Side-chain swaps in a minibinder against a putative Se/S carrier protein

The starting design was a 91-residue minibinder, modelled with its third and fourth helices and its C-terminal loop lying against a putative Se/S carrier protein-like domain-containing protein from Clostridiaceae.

Target sequence: MSSTTFSIVAFTSTHDAIRSETEIKREGIACRLIPTPPEVSAGCGLALRIAPEDEEAVRQILARCEVAGAYYSLTRDGSERRVERRDC

Starting design: PSVAEEVERFFEEAKREGKDLKEAVEEIKERADEYDEIHRKYVKYFLKMYERRERRGNVDYDNFSESFTYIIRRVEEGEYDEEFVEFVFED

Modelled complex:
């Protein structure tokens, strides 16, 4: 069985997370708020799930909105979960 | 009273009484098994997040409680990520 990978953006505040979902959806990009993975030690409890291919567009949109985000990959391979920070 | 209203009440009462976040979390933990399947999964996910951050001393009351309450309300509205639920809570 293949592994499953999510691309996510974590935020420093709940307000930033909520605003980000609104702004990204306004640009026509599919996204949805999810609980921040427990492995991410800082920030608020909300993260934004996005398609991996949309990451660059999301980075540009959030930069224009002056929202800082931290980008991660969340992978499940069988019973193992991995959270890996991506380049800013 | 909805799950979101109950969770919010626990956080607001603890804050108003000068109690720490742990006390509100414990009340929610005692209630979690009574919630419907989806709410219960999200609540338990936040409980795990709390435990990890508490061990590191890295829990902001307002950010945590606001995030918790917000997403639980989104679950009530049917605005949650079904693929994430299956991915994270498959076991």
């Amino acid at each position: 069985m293949s592994s499953t990978t999510f691309s996510i953006v974590a935020f420093t505040s709940t307000h930033d997370a909520i605003r980000s979902e609104t702004e990204i959806k306004r640009e026509g990009i599919a996204c949805r708020l999810i609980p921040t993975p427990p492995e991410v030690s800082a920030g608020c409890g909300l993260a934004l799930r996005i398609a991996p291919e949309d990451e660059e567009a999301v980075r540009q949109i959030l930069a224009r909105c002056e929202v800082a985000g931290a980008y991660y990959s969340l992978t499940r391979d069988g019973s193992e979960r991995r959270v890996e920070r991506r380049d800013c | 009273p909805s799950v979101a209203e109950e969770v919010e009440r626990f956080f607001e009462e603890a804050k108003r009484e000068g109690k720490d976040l742990k006390e509100a979390v414990e009340e929610i933990k005692e209630r979690a098994d009574e919630y419907d399947e989806i709410h219960r999964k999200y609540v338990k996910y936040f409980l795990k997040m709390y435990e990890r951050r508490e061990r590191r001393g890295n829990v902001d009351y307002d950010n945590f409680s606001e995030s918790f309450t917000y997403i639980i309300r989104r679950v009530e509205e049917g605005e949650y990520d079904e693929e994430f639920v299956e991915f994270v809570f498959e076991d």

The binder's third helix followed the target segment from Pro35 to Gly45, while its fourth lay against target Thr14, Ile18, Leu33 and Leu46. Its acidic terminal loop crossed the target strands bearing Arg32, Arg49 and Arg76. All structures and effects described here were computed, with nothing measured in a laboratory. Each mutant was made from the current lead, the best design up to that point, and compared with it. Swaps always refer to the binder.

The first mutant, E66A+E90N, was predicted to be neutral, so the starting design remained the current lead. Alanine rested against target Thr14 as binder Glu66 had, while Asn90 gave up a salt bridge to target Arg76 and only grazed it. Neither acidic side chain appeared essential in this setting.

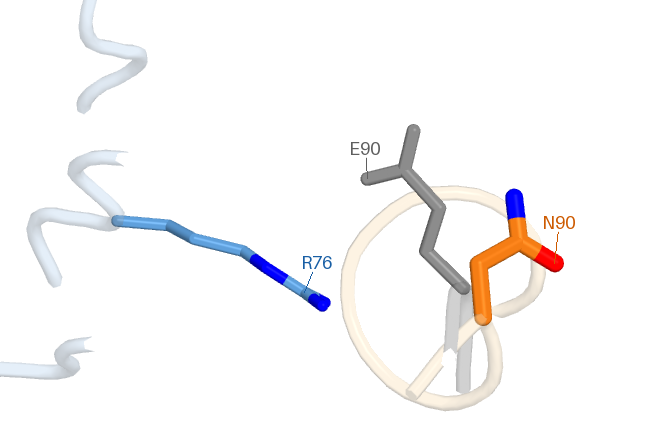
E90N beside target Arg76, with the old side chain in gray, the new one in orange and the target in blue. These views use one predicted model apiece and draw its polar contacts as dashes; the discussion ignores those that don't recur across predictions.

E66L+F87W was predicted to strengthen binding and became the current lead. Binder Leu66 kept the contact with target Thr14. Like the phenylalanine before it, Trp87 lay against target Thr4, Phe6, Leu74 and Arg76, but it reached Arg81 in place of Thr75. The larger ring may have covered this patch better, although the two swaps were not separated.

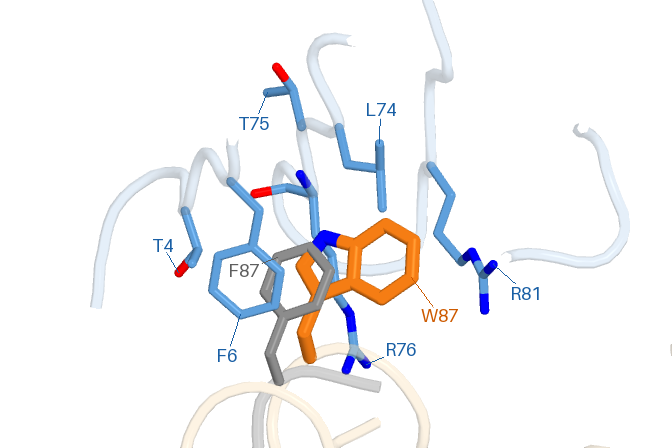
F87W among target Thr4, Phe6, Leu74, Thr75, Arg76 and Arg81.

R53A+S67L was strongly disfavored by the calculation. Binder Arg53 had hydrogen-bonded to the target backbone from Ala42 to Cys44, and binder Ser67 to target Thr14 and the Gly45 backbone. Neither new side chain can form such bonds, and leucine may have been too bulky. The mutant could not be placed reliably on the target, so its contacts are unknown.

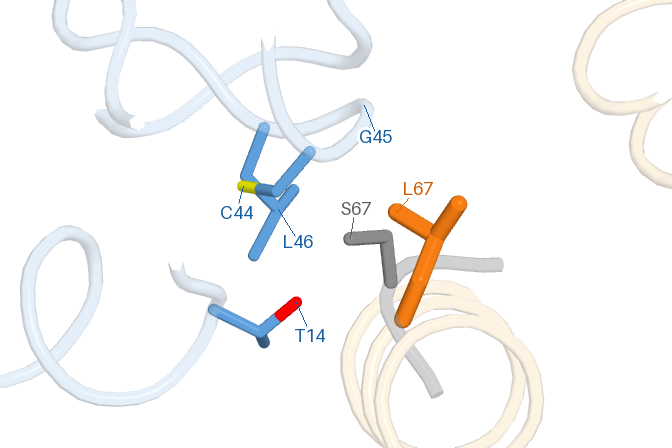
S67L shown with target Thr14, Cys44, Gly45 and Leu46.

Y45M+Y70H was expected to reduce affinity greatly. Binder Tyr45 had spanned target Pro35, Pro37 and Pro38, whereas methionine met only Pro35. Histidine at binder position 70 retained target Ile18 and Leu46 but lost Leu33. Aromatic faces fit well against prolines and aliphatic side chains, so thinner coverage of either patch could explain the decline.

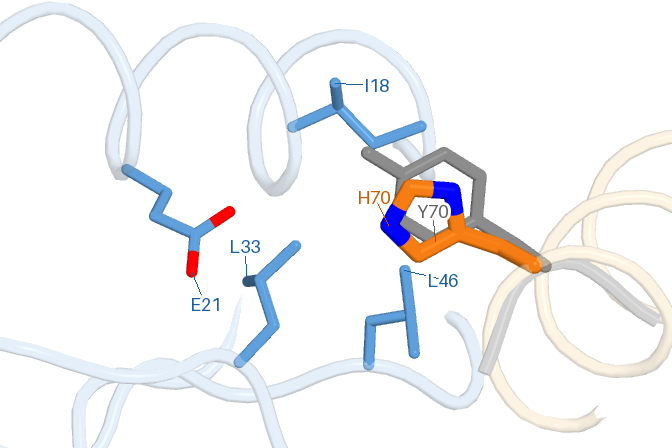
Y70H next to target Ile18, Glu21, Leu33 and Leu46.

L66E+F84D was favored by the calculation and became the current lead, with F87W retained. The restored binder Glu66 still touched target Thr14. Binder Phe84 had rested on target Ile34 and Pro35, whereas Asp84 formed a salt bridge with target Arg49. Binder Tyr70 also gained a hydrogen bond to target Glu21. An acid plausibly suited this arginine-rich face, though the reversion may have contributed.

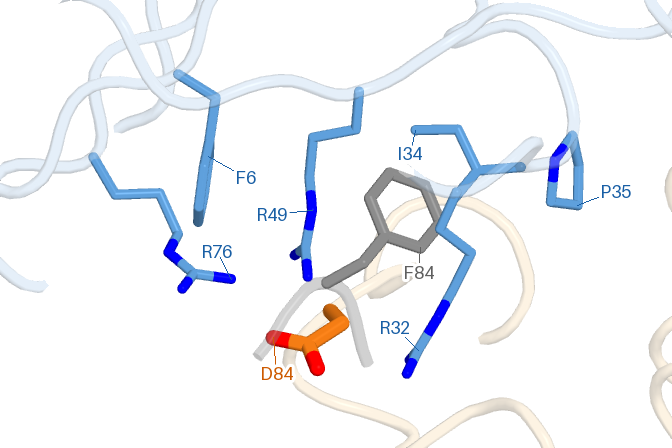
F84D with nearby target residues, including Arg32, Ile34, Pro35 and Arg49.

D81E+V88A was predicted to be highly deleterious. Neither acid at binder position 81 made a lasting contact. Binder Val88 had leaned on target Pro35, while alanine only brushed target Pro38 and Arg81, and binder Glu83 lost its backbone hydrogen bond to target Arg76. The valine may have helped seat the terminal loop.

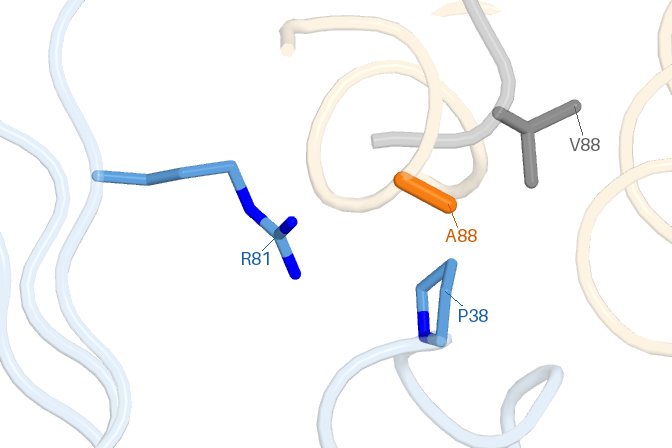
V88A near target Pro38 and Arg81, with the old binder laid onto the new pose.

Y80R+E86I was predicted to weaken binding sharply. In the current lead, Tyr80 lay along target Arg32, Leu33 and Ile34 and hydrogen-bonded to the Leu33 backbone; arginine kept none of this. Binder Glu86 had paired with target Arg76 and Arg81, whereas isoleucine made only a backbone hydrogen bond to Arg76. Both swaps made the loop less negative, probably a poor match for this basic surface.

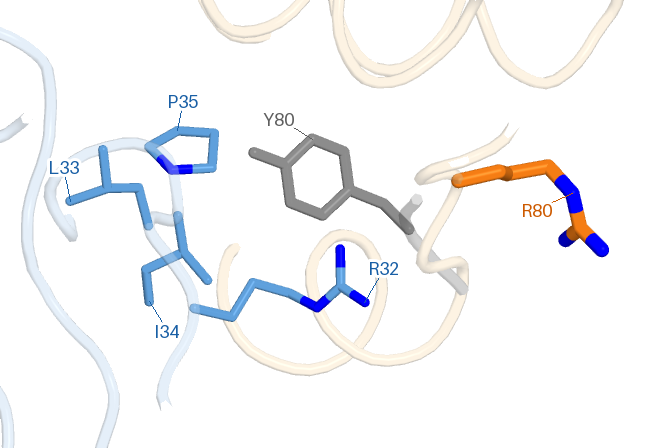
Y80R alongside target Arg32, Leu33, Ile34 and Pro35.

The calculation also disfavored Y80A+E90N. Alanine lost the tyrosine's hold on the target strand, and binder Asn90 lost the salt bridge that Glu90 by then made with target Arg81. Because E90N had been tolerated earlier, the missing ring was the likelier cause, though that earlier mutant had a different background.

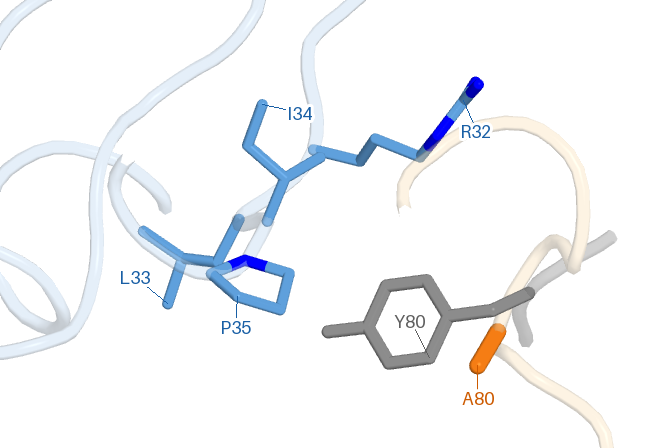
Y80A beside the target strand from Arg32 to Pro35.

R74K+Y80A+V85I was expected to reduce affinity. None of the new residues engaged the target consistently. Binder Arg74 had formed a salt bridge with target Glu21, binder Val85 had touched target Ile34 and Pro35, and the tyrosine's strand contacts vanished again. The result fitted a role for binder Tyr80 without isolating it.

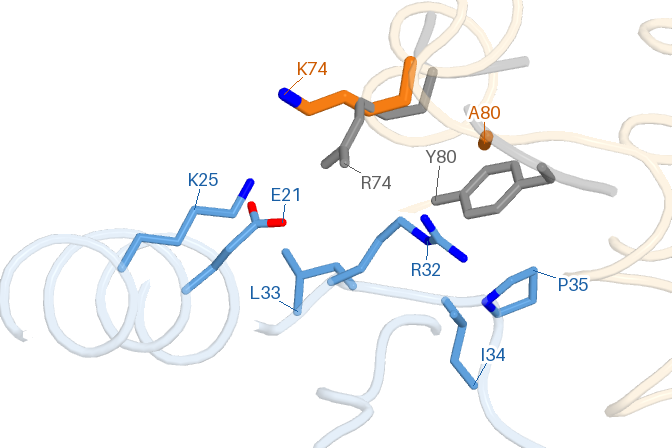
Y80A and R74K with target Glu21, Lys25 and Arg32 through Pro35.

E66Q+I71L+E86D was strongly disfavored by the calculation. Binder Gln66 stayed on target Thr14, but leucine at position 71 lost target Ile34 while keeping Pro35 and Leu46. Binder Asp86, a methylene shorter than glutamate, no longer reached target Arg76 or Arg81. Binder Tyr42 and Tyr45 also left target Pro35, suggesting that small changes in shape and reach had spread across the interface.

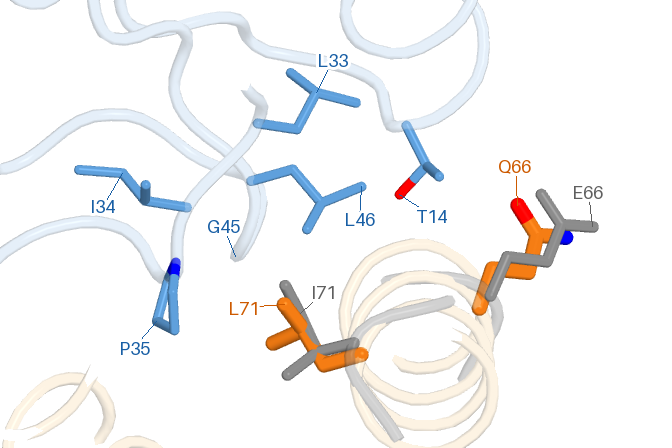
I71L and E66Q with target residues including Thr14, Ile34, Pro35 and Leu46.

For Y80H+E86R, the prediction was much weaker binding. Histidine did not reproduce the tyrosine's contacts with the target strand. Binder Arg86 still touched target Arg76, but placed a positive charge where there had been a salt bridge. Repulsion probably compounded the loss of the tyrosine.

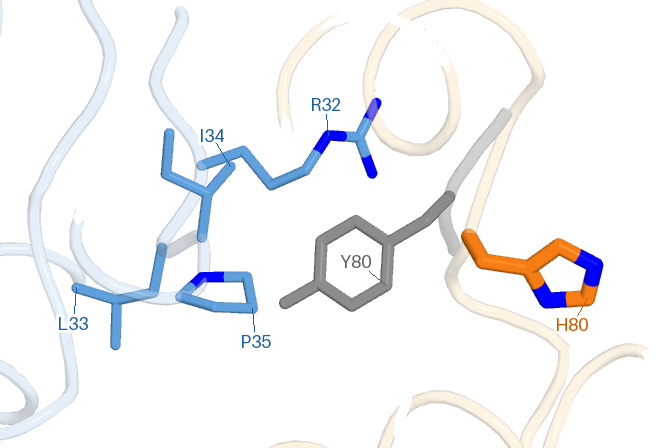
Y80H shown with target Arg32, Leu33, Ile34 and Pro35.

R53L+N63T was predicted to be deleterious. Binder Arg53 had hydrogen-bonded to the backbone of target Val40, Ala42 and Gly43, whereas leucine found no stable partner here. Binder Asn63 had hydrogen-bonded to target Thr12 and Thr14, while threonine simply rested against target Cys44. Either loss could have mattered, as could the loosening of binder Tyr80 from the target strand.

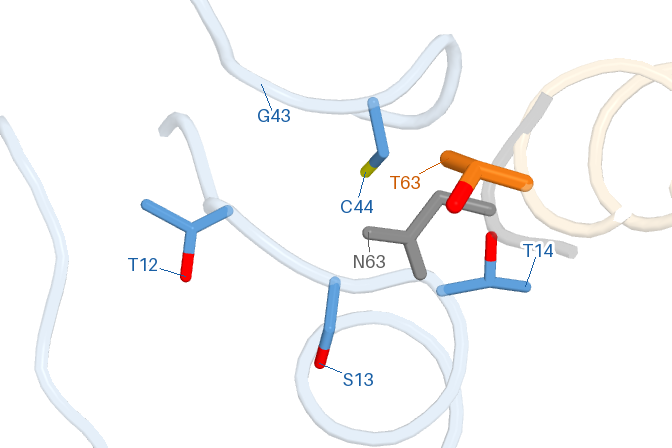
N63T near target Thr12, Ser13, Thr14, Gly43 and Cys44.

F46M+R56F was likewise expected to reduce affinity. Binder Phe46 had covered target Gly45, which methionine scarcely reached, and phenylalanine at position 56 lost the arginine's faint contact with target Ser41. A broad ring may suit the exposed backbone of a glycine, but these small contact changes did not fully explain the result.

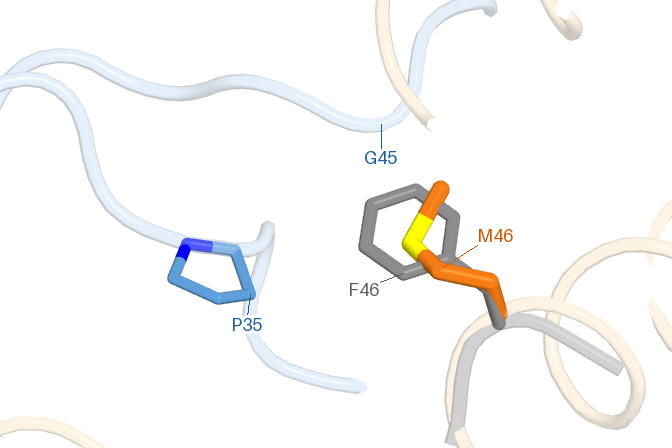
F46M beside target Pro35 and Gly45.

Y80W+E86S+W87F was disfavored by the calculation. Binder Trp80 only skimmed target Arg32, so a larger ring did not stand in for tyrosine. Serine at position 86 exchanged the glutamate's salt bridges for a backbone hydrogen bond to target Arg76. In the current lead, Trp87 had settled against target Ile34, Pro37, Pro38, Leu74 and Arg81 and hydrogen-bonded to the Pro35 backbone. Phenylalanine, which lacks the indole NH, lay toward target Thr4 and Phe6 instead.

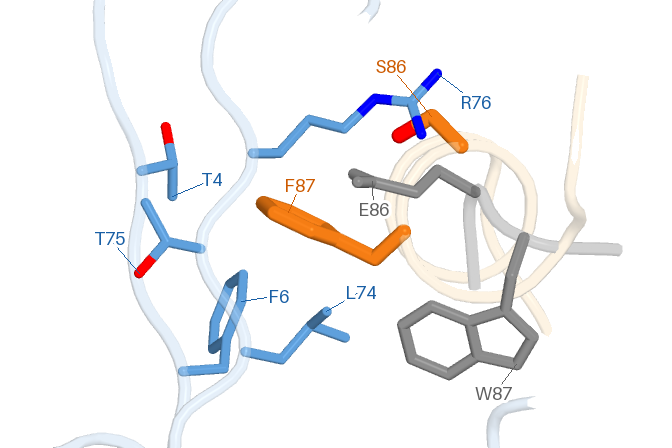
W87F and E86S with target Thr4, Phe6 and Leu74 through Arg76, the old binder superposed on the new pose.

R53L+N63D+R74K was expected to enhance affinity, and all three swaps entered the current lead. This time binder Leu53 nestled against target Gly43 and Cys44. Binder Asp63 hydrogen-bonded to both the backbone and side chain of target Thr14, at the start of a helix, where a negative charge is often well accommodated. Binder Lys74 lost the salt bridge to target Glu21 but also escaped the like charge of target Lys25. The contrast with R53L+N63T pointed to the aspartate, although R74K also differed between them.

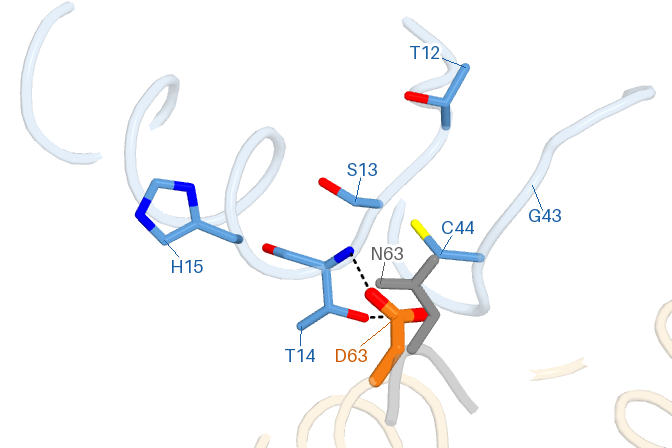
N63D with target Thr12 through His15, Gly43 and Cys44.

Y45H+E83D+E90F was predicted to weaken binding substantially. Binder His45 lost the tyrosine's contact with target Pro35 and its hydrogen bond to the Thr36 backbone, while binder Asp83 lost the backbone bond to target Arg76. Phenylalanine at position 90 gave up a salt bridge to lie against target Ser79 and Arg81. These new contacts apparently could not offset the losses.

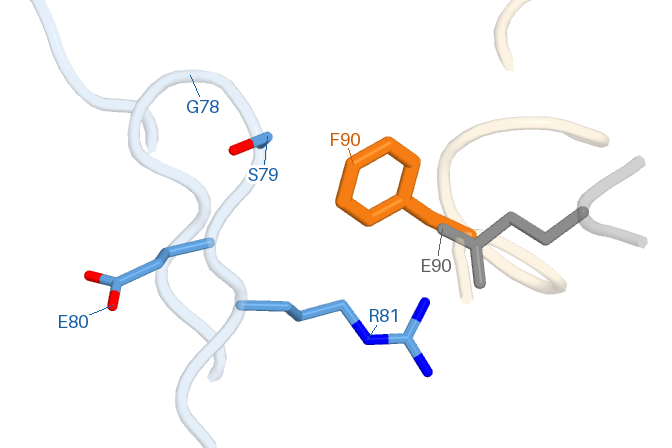
E90F by target Gly78, Ser79, Glu80 and Arg81, with the old binder overlaid on the new pose.

D20S+E66L+Y80A was predicted to be severely deleterious. Binder position 20 stayed out of the interface. Leucine at position 66 extended from target Thr14 to His15 and Ile18, yet binder Ala80 again let go of the target strand, and binder Glu79, Val85 and Glu86 lost contacts too. Loosening of the terminal loop seems the most likely explanation.

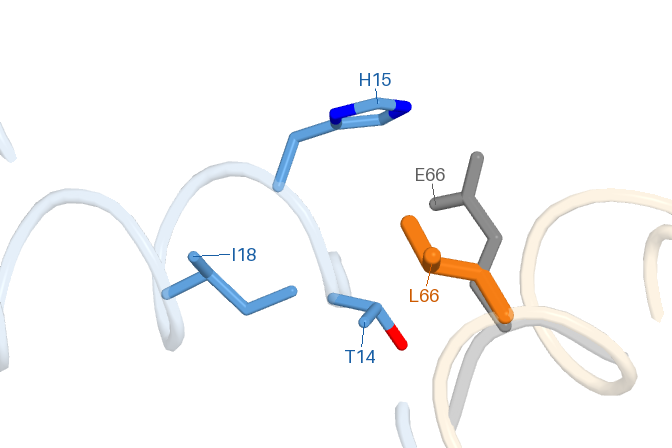
E66L alongside target Thr14, His15 and Ile18.

The calculation strongly disfavored D63Y+Y80F. Binder Tyr63 kept its own backbone hydrogen bond to target Thr14 but lost the aspartate's other bonds there and lay against target Cys44 and Gly45. Binder Phe80 shifted to target Ile34 and Pro35, with no bond to the Leu33 backbone. The carboxylate, the tyrosine hydroxyl or both probably mattered.

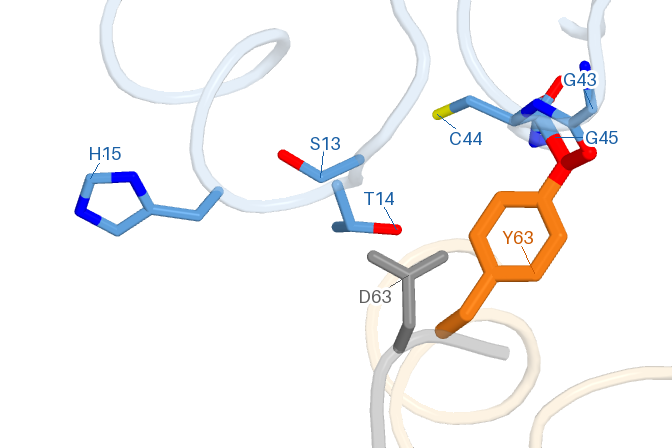
D63Y with target Ser13 through His15 and Gly43 through Gly45.

F46H+Y80I was expected to reduce affinity. Binder His46 still covered target Gly45, as phenylalanine had, whereas binder Ile80 made only glancing contact with target Arg32, Leu33 and Pro35 and lacked the tyrosine's hydrogen bond. The contacts pointed mainly to position 80, where hydrophobicity alone seemed insufficient.

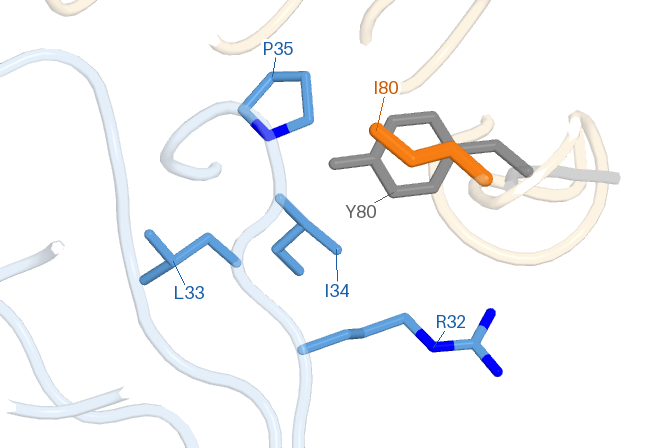
Y80I next to target Arg32, Leu33, Ile34 and Pro35.

The best design overall was therefore the lead established by R53L+N63D+R74K. It differed from the start by R53L+N63D+R74K+F84D+F87W, was strongly favored over it by the calculation, and had a confidently predicted interface.

Final design: PSVAEEVERFFEEAKREGKDLKEAVEEIKERADEYDEIHRKYVKYFLKMYERLERRGNVDYDDFSESFTYIIRKVEEGEYDEEDVEWVFED

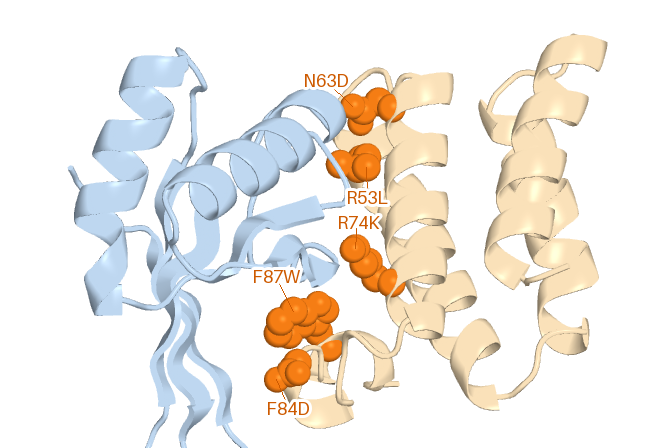
The whole final complex, with the target in pale blue, the binder in pale orange and the side chains that differ from the start as orange spheres.

Because every mutant combined swaps, the preferences of single positions remain inferences. On the binder's helices, the predictions favor aromatic residues over the target's prolines and nonpolar patches: Tyr45 on target Pro35, Phe46 on target Gly45, and Tyr70 on target Ile18, Leu33 and Leu46, supported by binder Ile71. Near target Thr14 they favor compact polar residues, with aspartate at binder position 63 and serine at 67. Position 66 appears more tolerant, and leucine at 53 was favored only together with Asp63 and Lys74.

In the binder's terminal loop, the predictions favor Tyr80, which both covers the target strand and hydrogen-bonds to it; every mutant that replaced it fared worse. They also favor Trp87 and Val88 around target Pro35, with binder Asp84 facing target Arg32 and Arg49 and the longer binder Glu86 reaching target Arg76 and Arg81. They argue against adding positive charge to this loop, shortening or neutralizing Glu86, placing bulky residues at positions 63 or 67, and trading away the interface tyrosines.